# Reading a nanobody–ester cyclase interface, replacement by replacement

The target is a bacterial ester cyclase.

Target sequence: MTKRTQLEHIARRWISLWCSPTDWKLFDQLHADHFEDCSSAGRPGTKEGFASGLREMLWAFPDLTTTVEDLVIDEQQSRVSVRWRAQGLNKHSFLGNEATHKESIITGIEIIDIIDDKIVKRWGEWDVSLCFNN

Starting nanobody, numbered sequentially along the chain rather than by an antibody scheme: QVQLQESGGGLVQAGGSLRLSCAASGTITGIGVMGWYRQAPGKQREWVAGINDGGNTAYADFVKGRFTISRDNAKNTVFLQMNSLKPEDTAVYYCNRKVVDAGIEPIPWGKGTQVTVSS

Computed backbone of the complex, before any changes:
Amino acid sequence: MTKRTQLEHIARRWISLWCSPTDWKLFDQLHADHFEDCSSAGRPGTKEGFASGLREMLWAFPDLTTTVEDLVIDEQQSRVSVRWRAQGLNKHSFLGNEATHKESIITGIEIIDIIDDKIVKRWGEWDVSLCFNN
Amino acid sequence: QVQLQESGGGLVQAGGSLRLSCAASGTITGIGVMGWYRQAPGKQREWVAGINDGGNTAYADFVKGRFTISRDNAKNTVFLQMNSLKPEDTAVYYCNRKVVDAGIEPIPWGKGTQVTVSS
């Protein structure tokens, strides 16, 4: 497996965690123990804090499906940027907003750094405007 | 190219059980989450349960505890064991794969299998 293919594989497996059901063993395998969420949105920037954010999203959207739309790979820095689109029925409150009980779409871009086949850092920006602005 | 065929539905009294099967006519490749969905007359199709390659499962709130999703990878088949059936479970049941990569073609929906639960 080439380095480019390996980085792509890790990023695609990572995004697959945002699909119900989630593979929590894979979550643990993909993130370094010292993983840092640099865009934690007020949660602890730890691996456990990141897992809590994923659980909140899965609770809000029990049928959550997230699709990889595009990848940009920097082999030299072992860095991947992922453009993604999440979809699900909003059945519970999310990010301080009441459940809409409607199909919701959330989009975003992630940047991850990968060392020894584990994700060590994450930056992310999300667009939730389609989720709450029906 | 892949086609899905649901079977195992029928008429059953409340409190009864049915086991649904979903057979694929070709190889399902890629990161795979298979799901069961249902659609009652006049309603939108709704997700019921999912199973991924690692054997993890998830269920909609209304069916958790009564239904069990499973699969037989050797036969390319996904199952839904439905126990303690209620009249509100009456619907056509479908299986399909969640699309997790924009480059993977969606699998056409099958004809479904009718489940009718009488009081």

The structures and binding outcomes described here all come from prediction, with no laboratory measurement behind them.

## I31->N

I31, in the nanobody's CDR1, rested against R12 and S16 on a helix of the target. Replacing it with asparagine sent computed binding down, and the starting nanobody remained the working design.

The variant could not be placed on the target with confidence, so there were no new contacts to read. Arginine has a hydrocarbon stretch beneath its charged tip, and isoleucine can lie along it. A polar amide was probably a poorer partner for that surface.

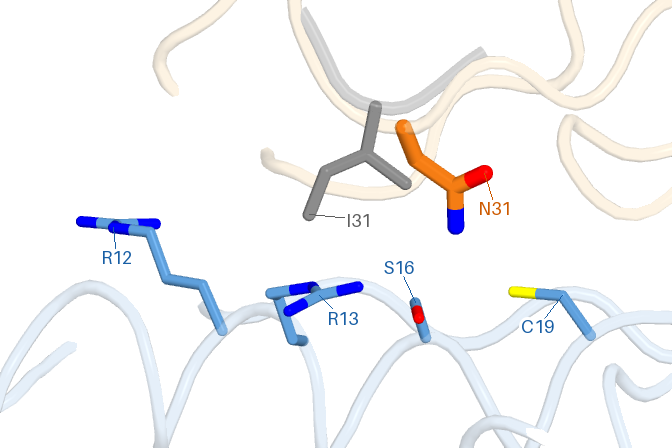
I31->N near target R12, R13, S16 and C19, with the old side chain in gray, the new one in orange and target residues in blue. In every panel, a dashed line is a polar contact in that particular model; some don't hold up in repeat predictions, and the text doesn't count them.

## V100->N

V100, in CDR3, formed a backbone-to-backbone hydrogen bond with V68 on a target strand. With asparagine in its place, computed binding fell, and valine stayed.

No reliable binding pose emerged. Asparagine has the same backbone groups, but side chains influence the shape a backbone adopts. Valine favors the extended conformation used in strand pairing, and asparagine may have held that shape less well.

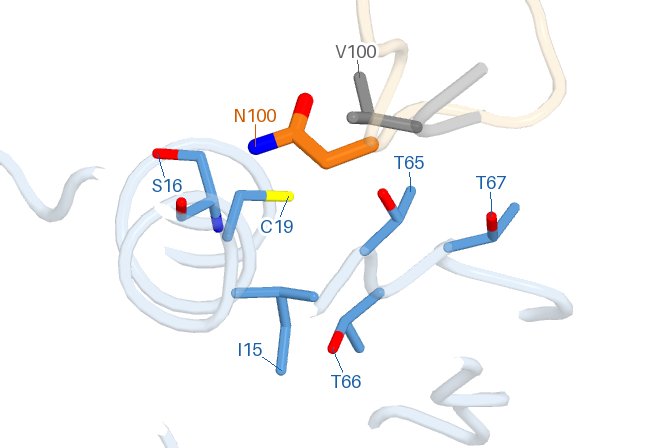
V100->N with target I15, S16, C19 and T65 to T67.

## N56->I

The CDR2 residue N56 lay against P21 and D23 in a target loop. Computed binding dropped sharply when it became isoleucine, and the replacement was discarded.

The prediction did not settle on a trustworthy complex. Isoleucine might suit a proline ring, but the other neighbor was a charged aspartate, which likely tolerated a polar amide better. Asparagine also accommodates tight turns that a branched side chain can strain.

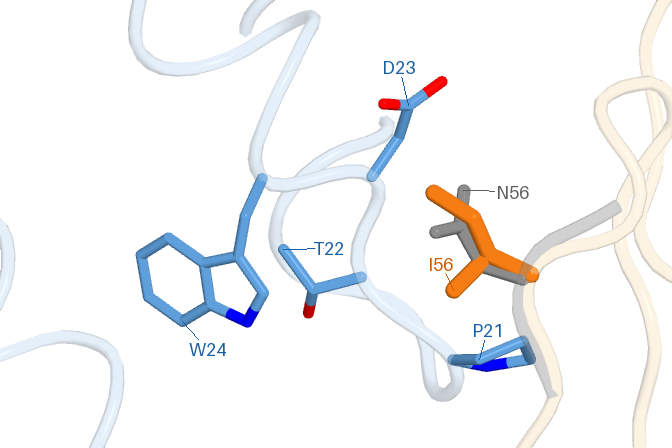
N56->I laid onto the earlier design's pose, beside target P21, T22, D23 and W24.

## G103->K

G103, in CDR3, had no consistent contact with the target. Lysine here raised computed binding, and this variant became the working design.

The contacts did not explain the gain. The only new feature was that K103 sat near the target's R12, a pairing of positive charges that would ordinarily be unfavorable. One possibility is that giving up a flexible glycine steadied the loop enough to offset it.

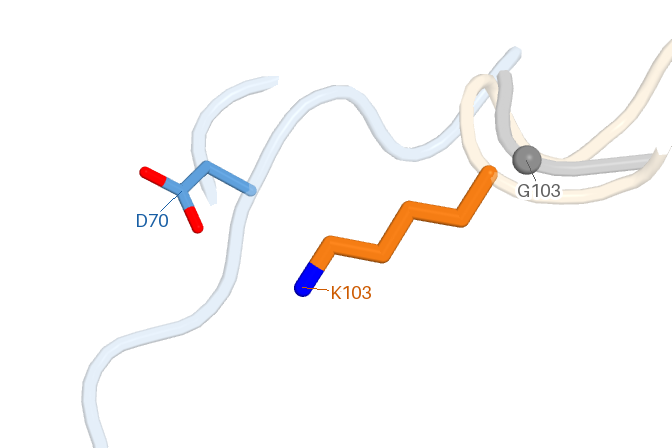
G103->K with target D70.

## V100->S

The next variant, now carrying K103, put serine in place of V100, the backbone partner of target V68. Computed binding went down steeply, so the working design kept its valine.

As with asparagine, the binding pose was uncertain. Both substitutes were polar and lacked valine's branch next to the backbone. Together they suggested that the position needed a hydrophobic, strand-favoring side chain, even though its main contact ran through the backbone.

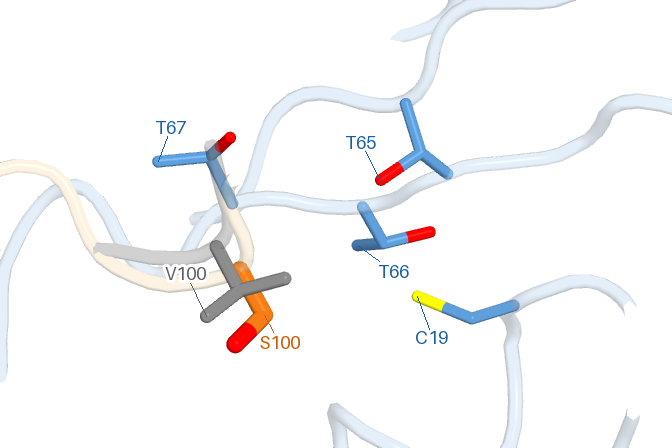
V100->S with target C19, T65, T66 and T67.

## K98->S

K98, in CDR3, donated hydrogen bonds to the backbone of target S20, D63 and L64, and leaned against T65. Shortening it to serine caused a large fall in computed binding, and lysine was retained.

This variant also lacked a dependable pose. Lysine carries an ammonium group on a long, flexible arm, well suited to reaching a cluster of backbone carbonyls. Serine probably could neither reach them nor cover T65.

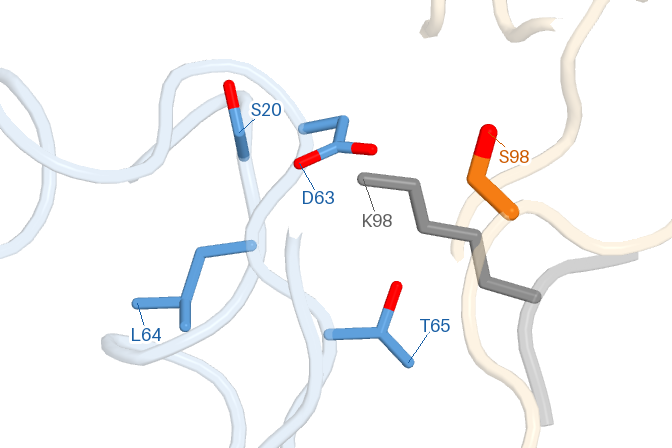
K98->S laid onto the earlier design's pose, with target S20, D63, L64 and T65.

## K98->R

Arginine offered a closer match to K98, keeping a long, positive side chain at the site formed by target S20, D63, L64 and T65. Computed binding declined, and the working design was unchanged.

R98 still lay against T65, but the hydrogen bonds to the target backbone were gone. Its broad, flat guanidinium group may have fitted this arrangement less well than lysine's compact tip. Matching the charge was not enough.

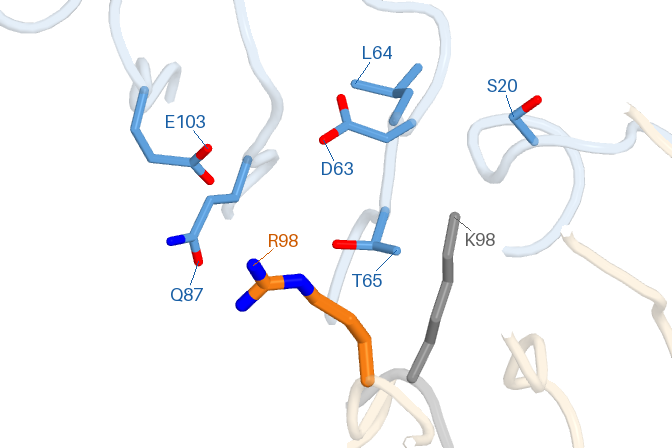
K98->R with target S20, D63, L64, T65, Q87 and E103.

## T57->P

T57, in CDR2, only grazed the target's P21. Proline in this position lowered computed binding by a wide margin and was not kept.

The complex could no longer be modelled with confidence. Losing so faint a contact seemed unlikely to be the cause. Proline restricts the backbone and removes its amide hydrogen, which may have distorted the segment holding the nanobody's N56 and A58 against P21.

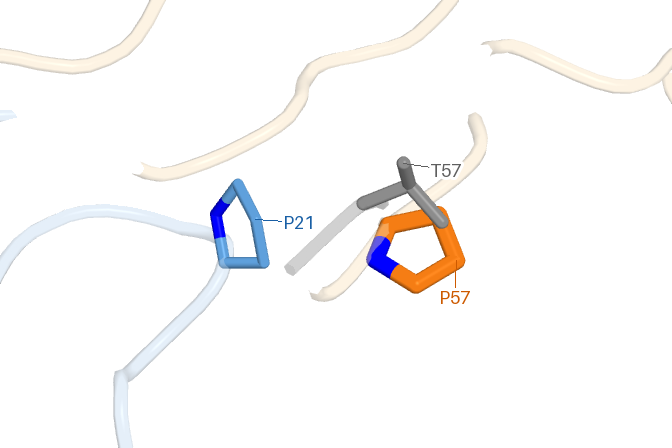
T57->P beside target P21.

## E105->P

E105, farther along CDR3, made no lasting contact with the target. When it became proline, computed binding rose substantially. P105 joined K103 in the working design.

The proline made no steady contact either, but the interface shifted elsewhere. V100 now nestled against R12, I15 and S16 on the target helix, while K98 lost its hydrogen bonds to the backbone of S20, D63 and L64. Proline may have constrained CDR3 in a shape that pressed V100 onto the helix, and removing a negative charge could also have contributed. The prediction apparently favored the new packing over the lost hydrogen bonds.

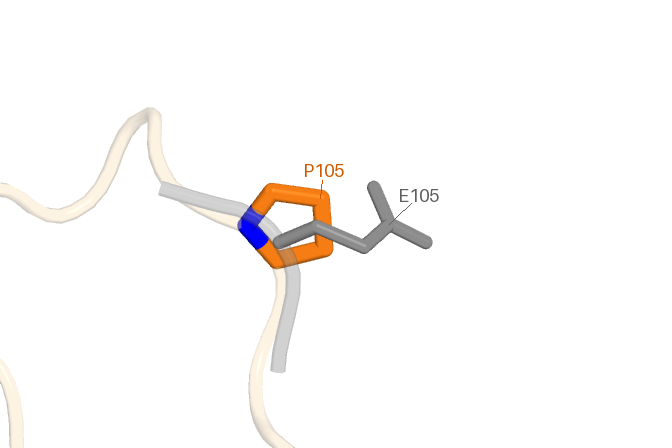
E105->P, with no target residue near enough to draw.

## N52->M

N52, in CDR2, both touched the target's P21 and hydrogen-bonded to its backbone. Methionine brought computed binding down heavily, and asparagine stayed.

M52 made contact with target S16 instead, losing both interactions with P21. A short amide can sit close to a loop and donate a hydrogen bond to an exposed carbonyl. Methionine has no such donor, and its new contact seemed a poor exchange.

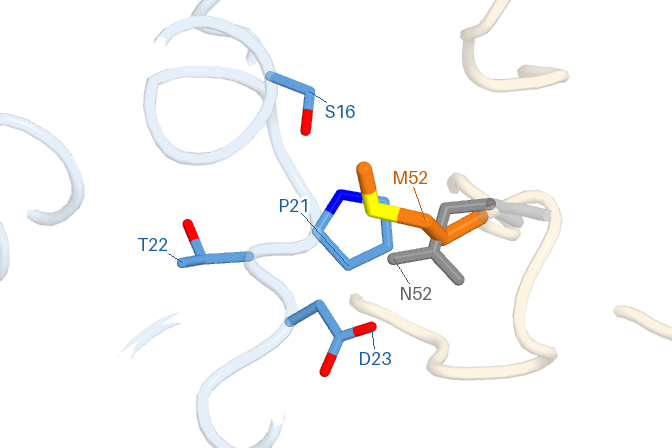
N52->M with target S16, P21, T22 and D23.

## K98->R, with P105 present

In the working design, K98 now simply rested against target T65. Arginine was tried again in this setting. Computed binding fell markedly, leaving lysine in place.

This time R98 hydrogen-bonded to the backbone of S20, D63 and L64, and to T65 as well, while the nanobody's V99 gained a backbone hydrogen bond to T67. However, V100 came away from R12 and I15, N56 lost its contact with D23, and K103 was again close to the like charge of R12. Arginine had now lowered predicted binding both with and without those hydrogen bonds. Accommodating its larger head probably cost the rest of the interface more than it returned.

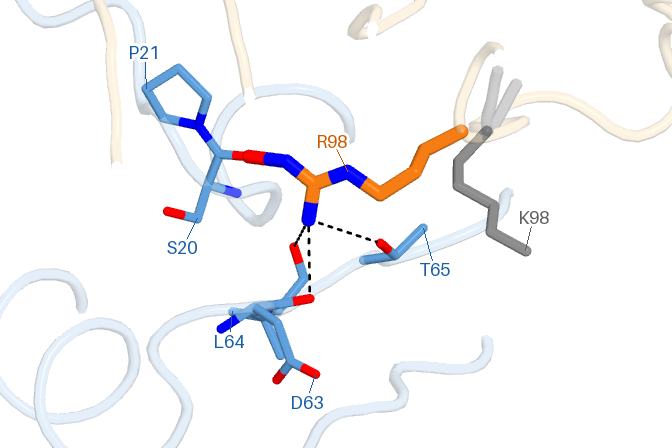
K98->R in the P105 design, with target S20, P21, D63, L64 and T65.

## V99->T

V99, between K98 and V100 in CDR3, only brushed the target's T67. Threonine has nearly the same shape, with a hydroxyl in place of a methyl group. Computed binding went down a long way, and the variant was set aside.

T99 lightly touched T66 and T67, but its neighbor V100 lost side-chain contact with R12, I15 and V68. The cost likely came from that displacement, although the contacts did not show why so small a change caused it.

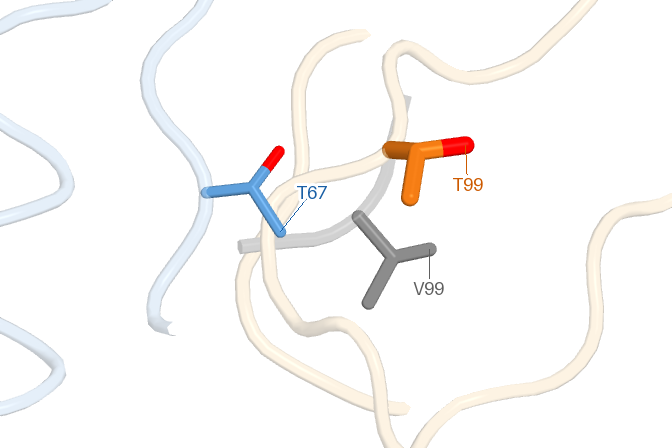
V99->T beside target T67.

## V99->E

Another variant exchanged V99, with its faint touch on target T67, for negatively charged glutamate. Computed binding decreased, and valine was kept.

E99 lay against T67 and formed a backbone hydrogen bond with it. The framework residue W47 gained contact with target S20, and K98 recovered hydrogen bonds to S20 and D63. Meanwhile V100 left R12, I15 and S16. The loop appeared to have slipped toward its earlier arrangement, and the added contacts did not seem to compensate.

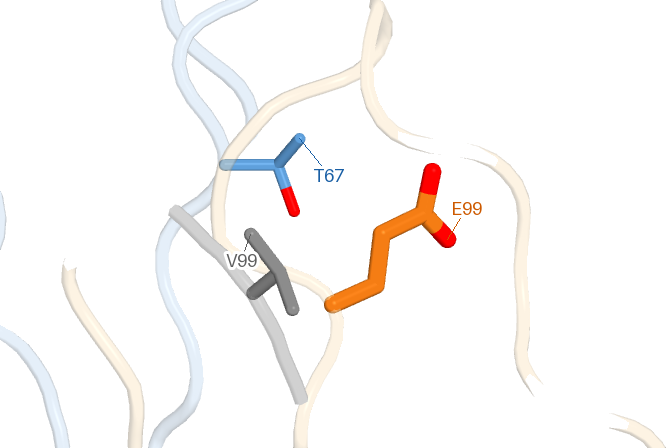
V99->E beside target T67.

## G50->S

G50, in CDR2, made only glancing contact with target P21. Adding a serine side chain reduced computed binding, so glycine remained.

S50 brushed both S20 and P21. K98 regained its hydrogen bonds to S20, D63 and L64, and V100 again lost R12, I15 and S16. Even a small side chain here may have nudged the whole nanobody, letting a CDR2 replacement alter how CDR3 met the target.

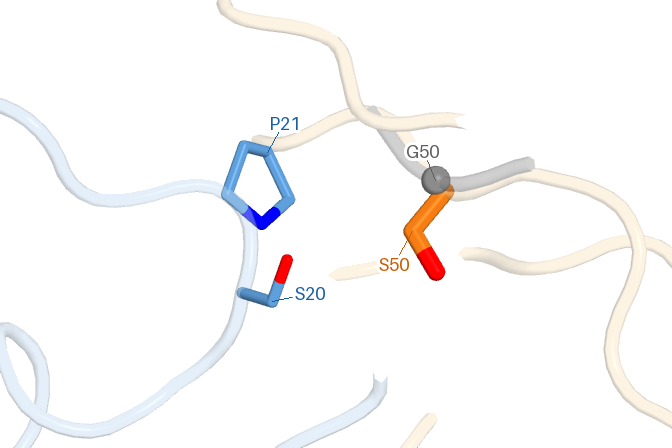
G50->S with target S20 and P21.

## V99->I

Isoleucine preserved the branched, hydrophobic character of V99, at the edge of target T67, while adding a carbon. Computed binding dropped severely, and the working design stayed as it was.

I99 made a backbone hydrogen bond to T67, and K98 reconnected with S20, D63 and L64. But V100 lost R12 and I15, and the nanobody's I31 lost the target's R13. Polar, charged and larger hydrophobic replacements had all loosened V100 from the helix, suggesting that valine's particular size and chemistry helped position its neighbor.

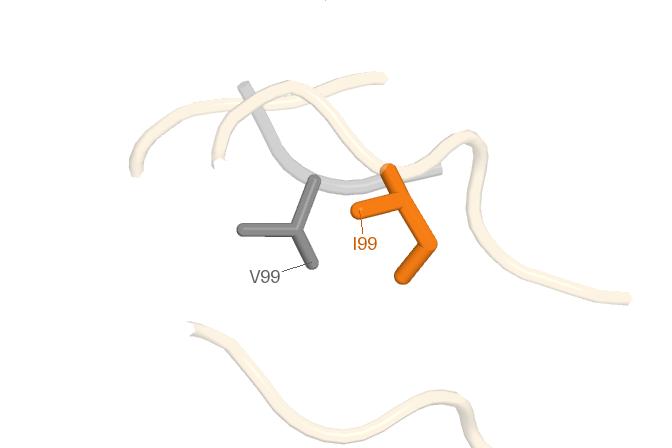
V99->I, with no target residue within drawing range.

## M34->D

M34, in CDR1, had no persistent contact with the target. With aspartate there, computed binding went up, and the replacement entered the working design.

D34 stayed out of steady contact too, but the adjacent V33 now sat against target C19. A local shift in CDR1 may account for the gain. This position usually points into a nanobody's core, where a charge can be costly, so better predicted binding need not mean a more stable fold.

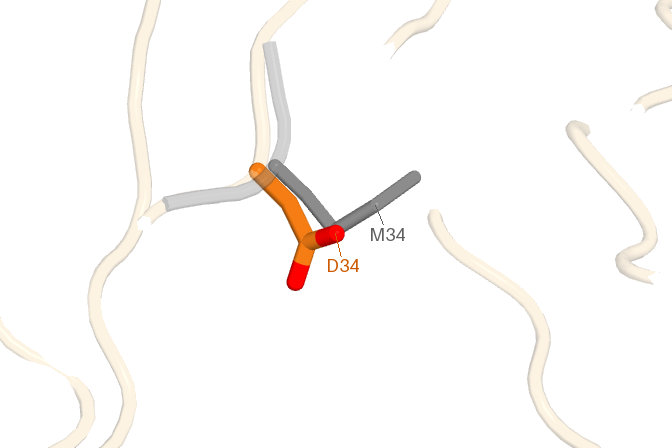
M34->D, with no target residue close enough to show.

## The final design

The best design overall carried M34->D + G103->K + E105->P. Its computed binding was far above that of the starting nanobody, and its interface was predicted with confidence.

Final sequence: QVQLQESGGGLVQAGGSLRLSCAASGTITGIGVDGWYRQAPGKQREWVAGINDGGNTAYADFVKGRFTISRDNAKNTVFLQMNSLKPEDTAVYYCNRKVVDAKIPPIPWGKGTQVTVSS

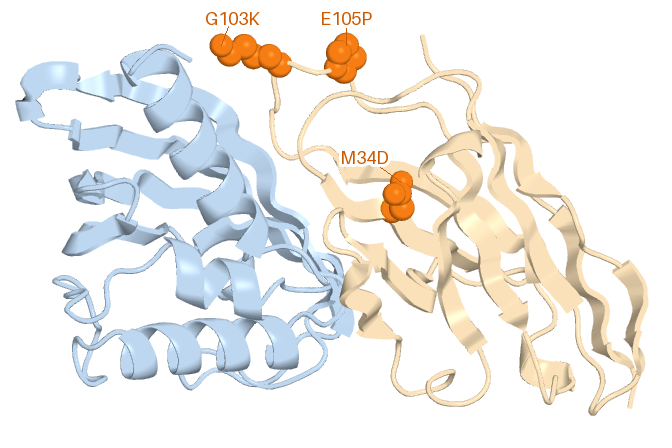
The whole final complex, with the target in pale blue, the nanobody in pale orange and side chains that differ from the start as orange spheres.

## What this target wants from a binder

The predictions favored a compact, branched hydrophobe at nanobody position 100, lying against target R12, I15, S16 and V68. The backbones of V100 and A102 paired with V68, while D101 formed a salt bridge with R12. From CDR1, hydrophobic I31 covered R12 and R13, and V33 met C19.

Around the target's P21 loop, they favored short amides at 52 and 56, with glycine at 50. Lysine was preferred at 98, against T65, and valine at 99. W47 against P62 and D63, and A58 against P21, completed the interface, but like V33, D101 and A102, they were never varied.

Computed binding argued against polar replacements at 31 or 100, hydrophobic ones at 52 or 56, and proline at 57. Extra hydrogen bonds from 98 or 99 were a poor trade whenever V100 came off the helix. The predicted gains came from K103, P105 and D34, at positions that began with no steady target contact and probably helped by shaping the loops that did the touching.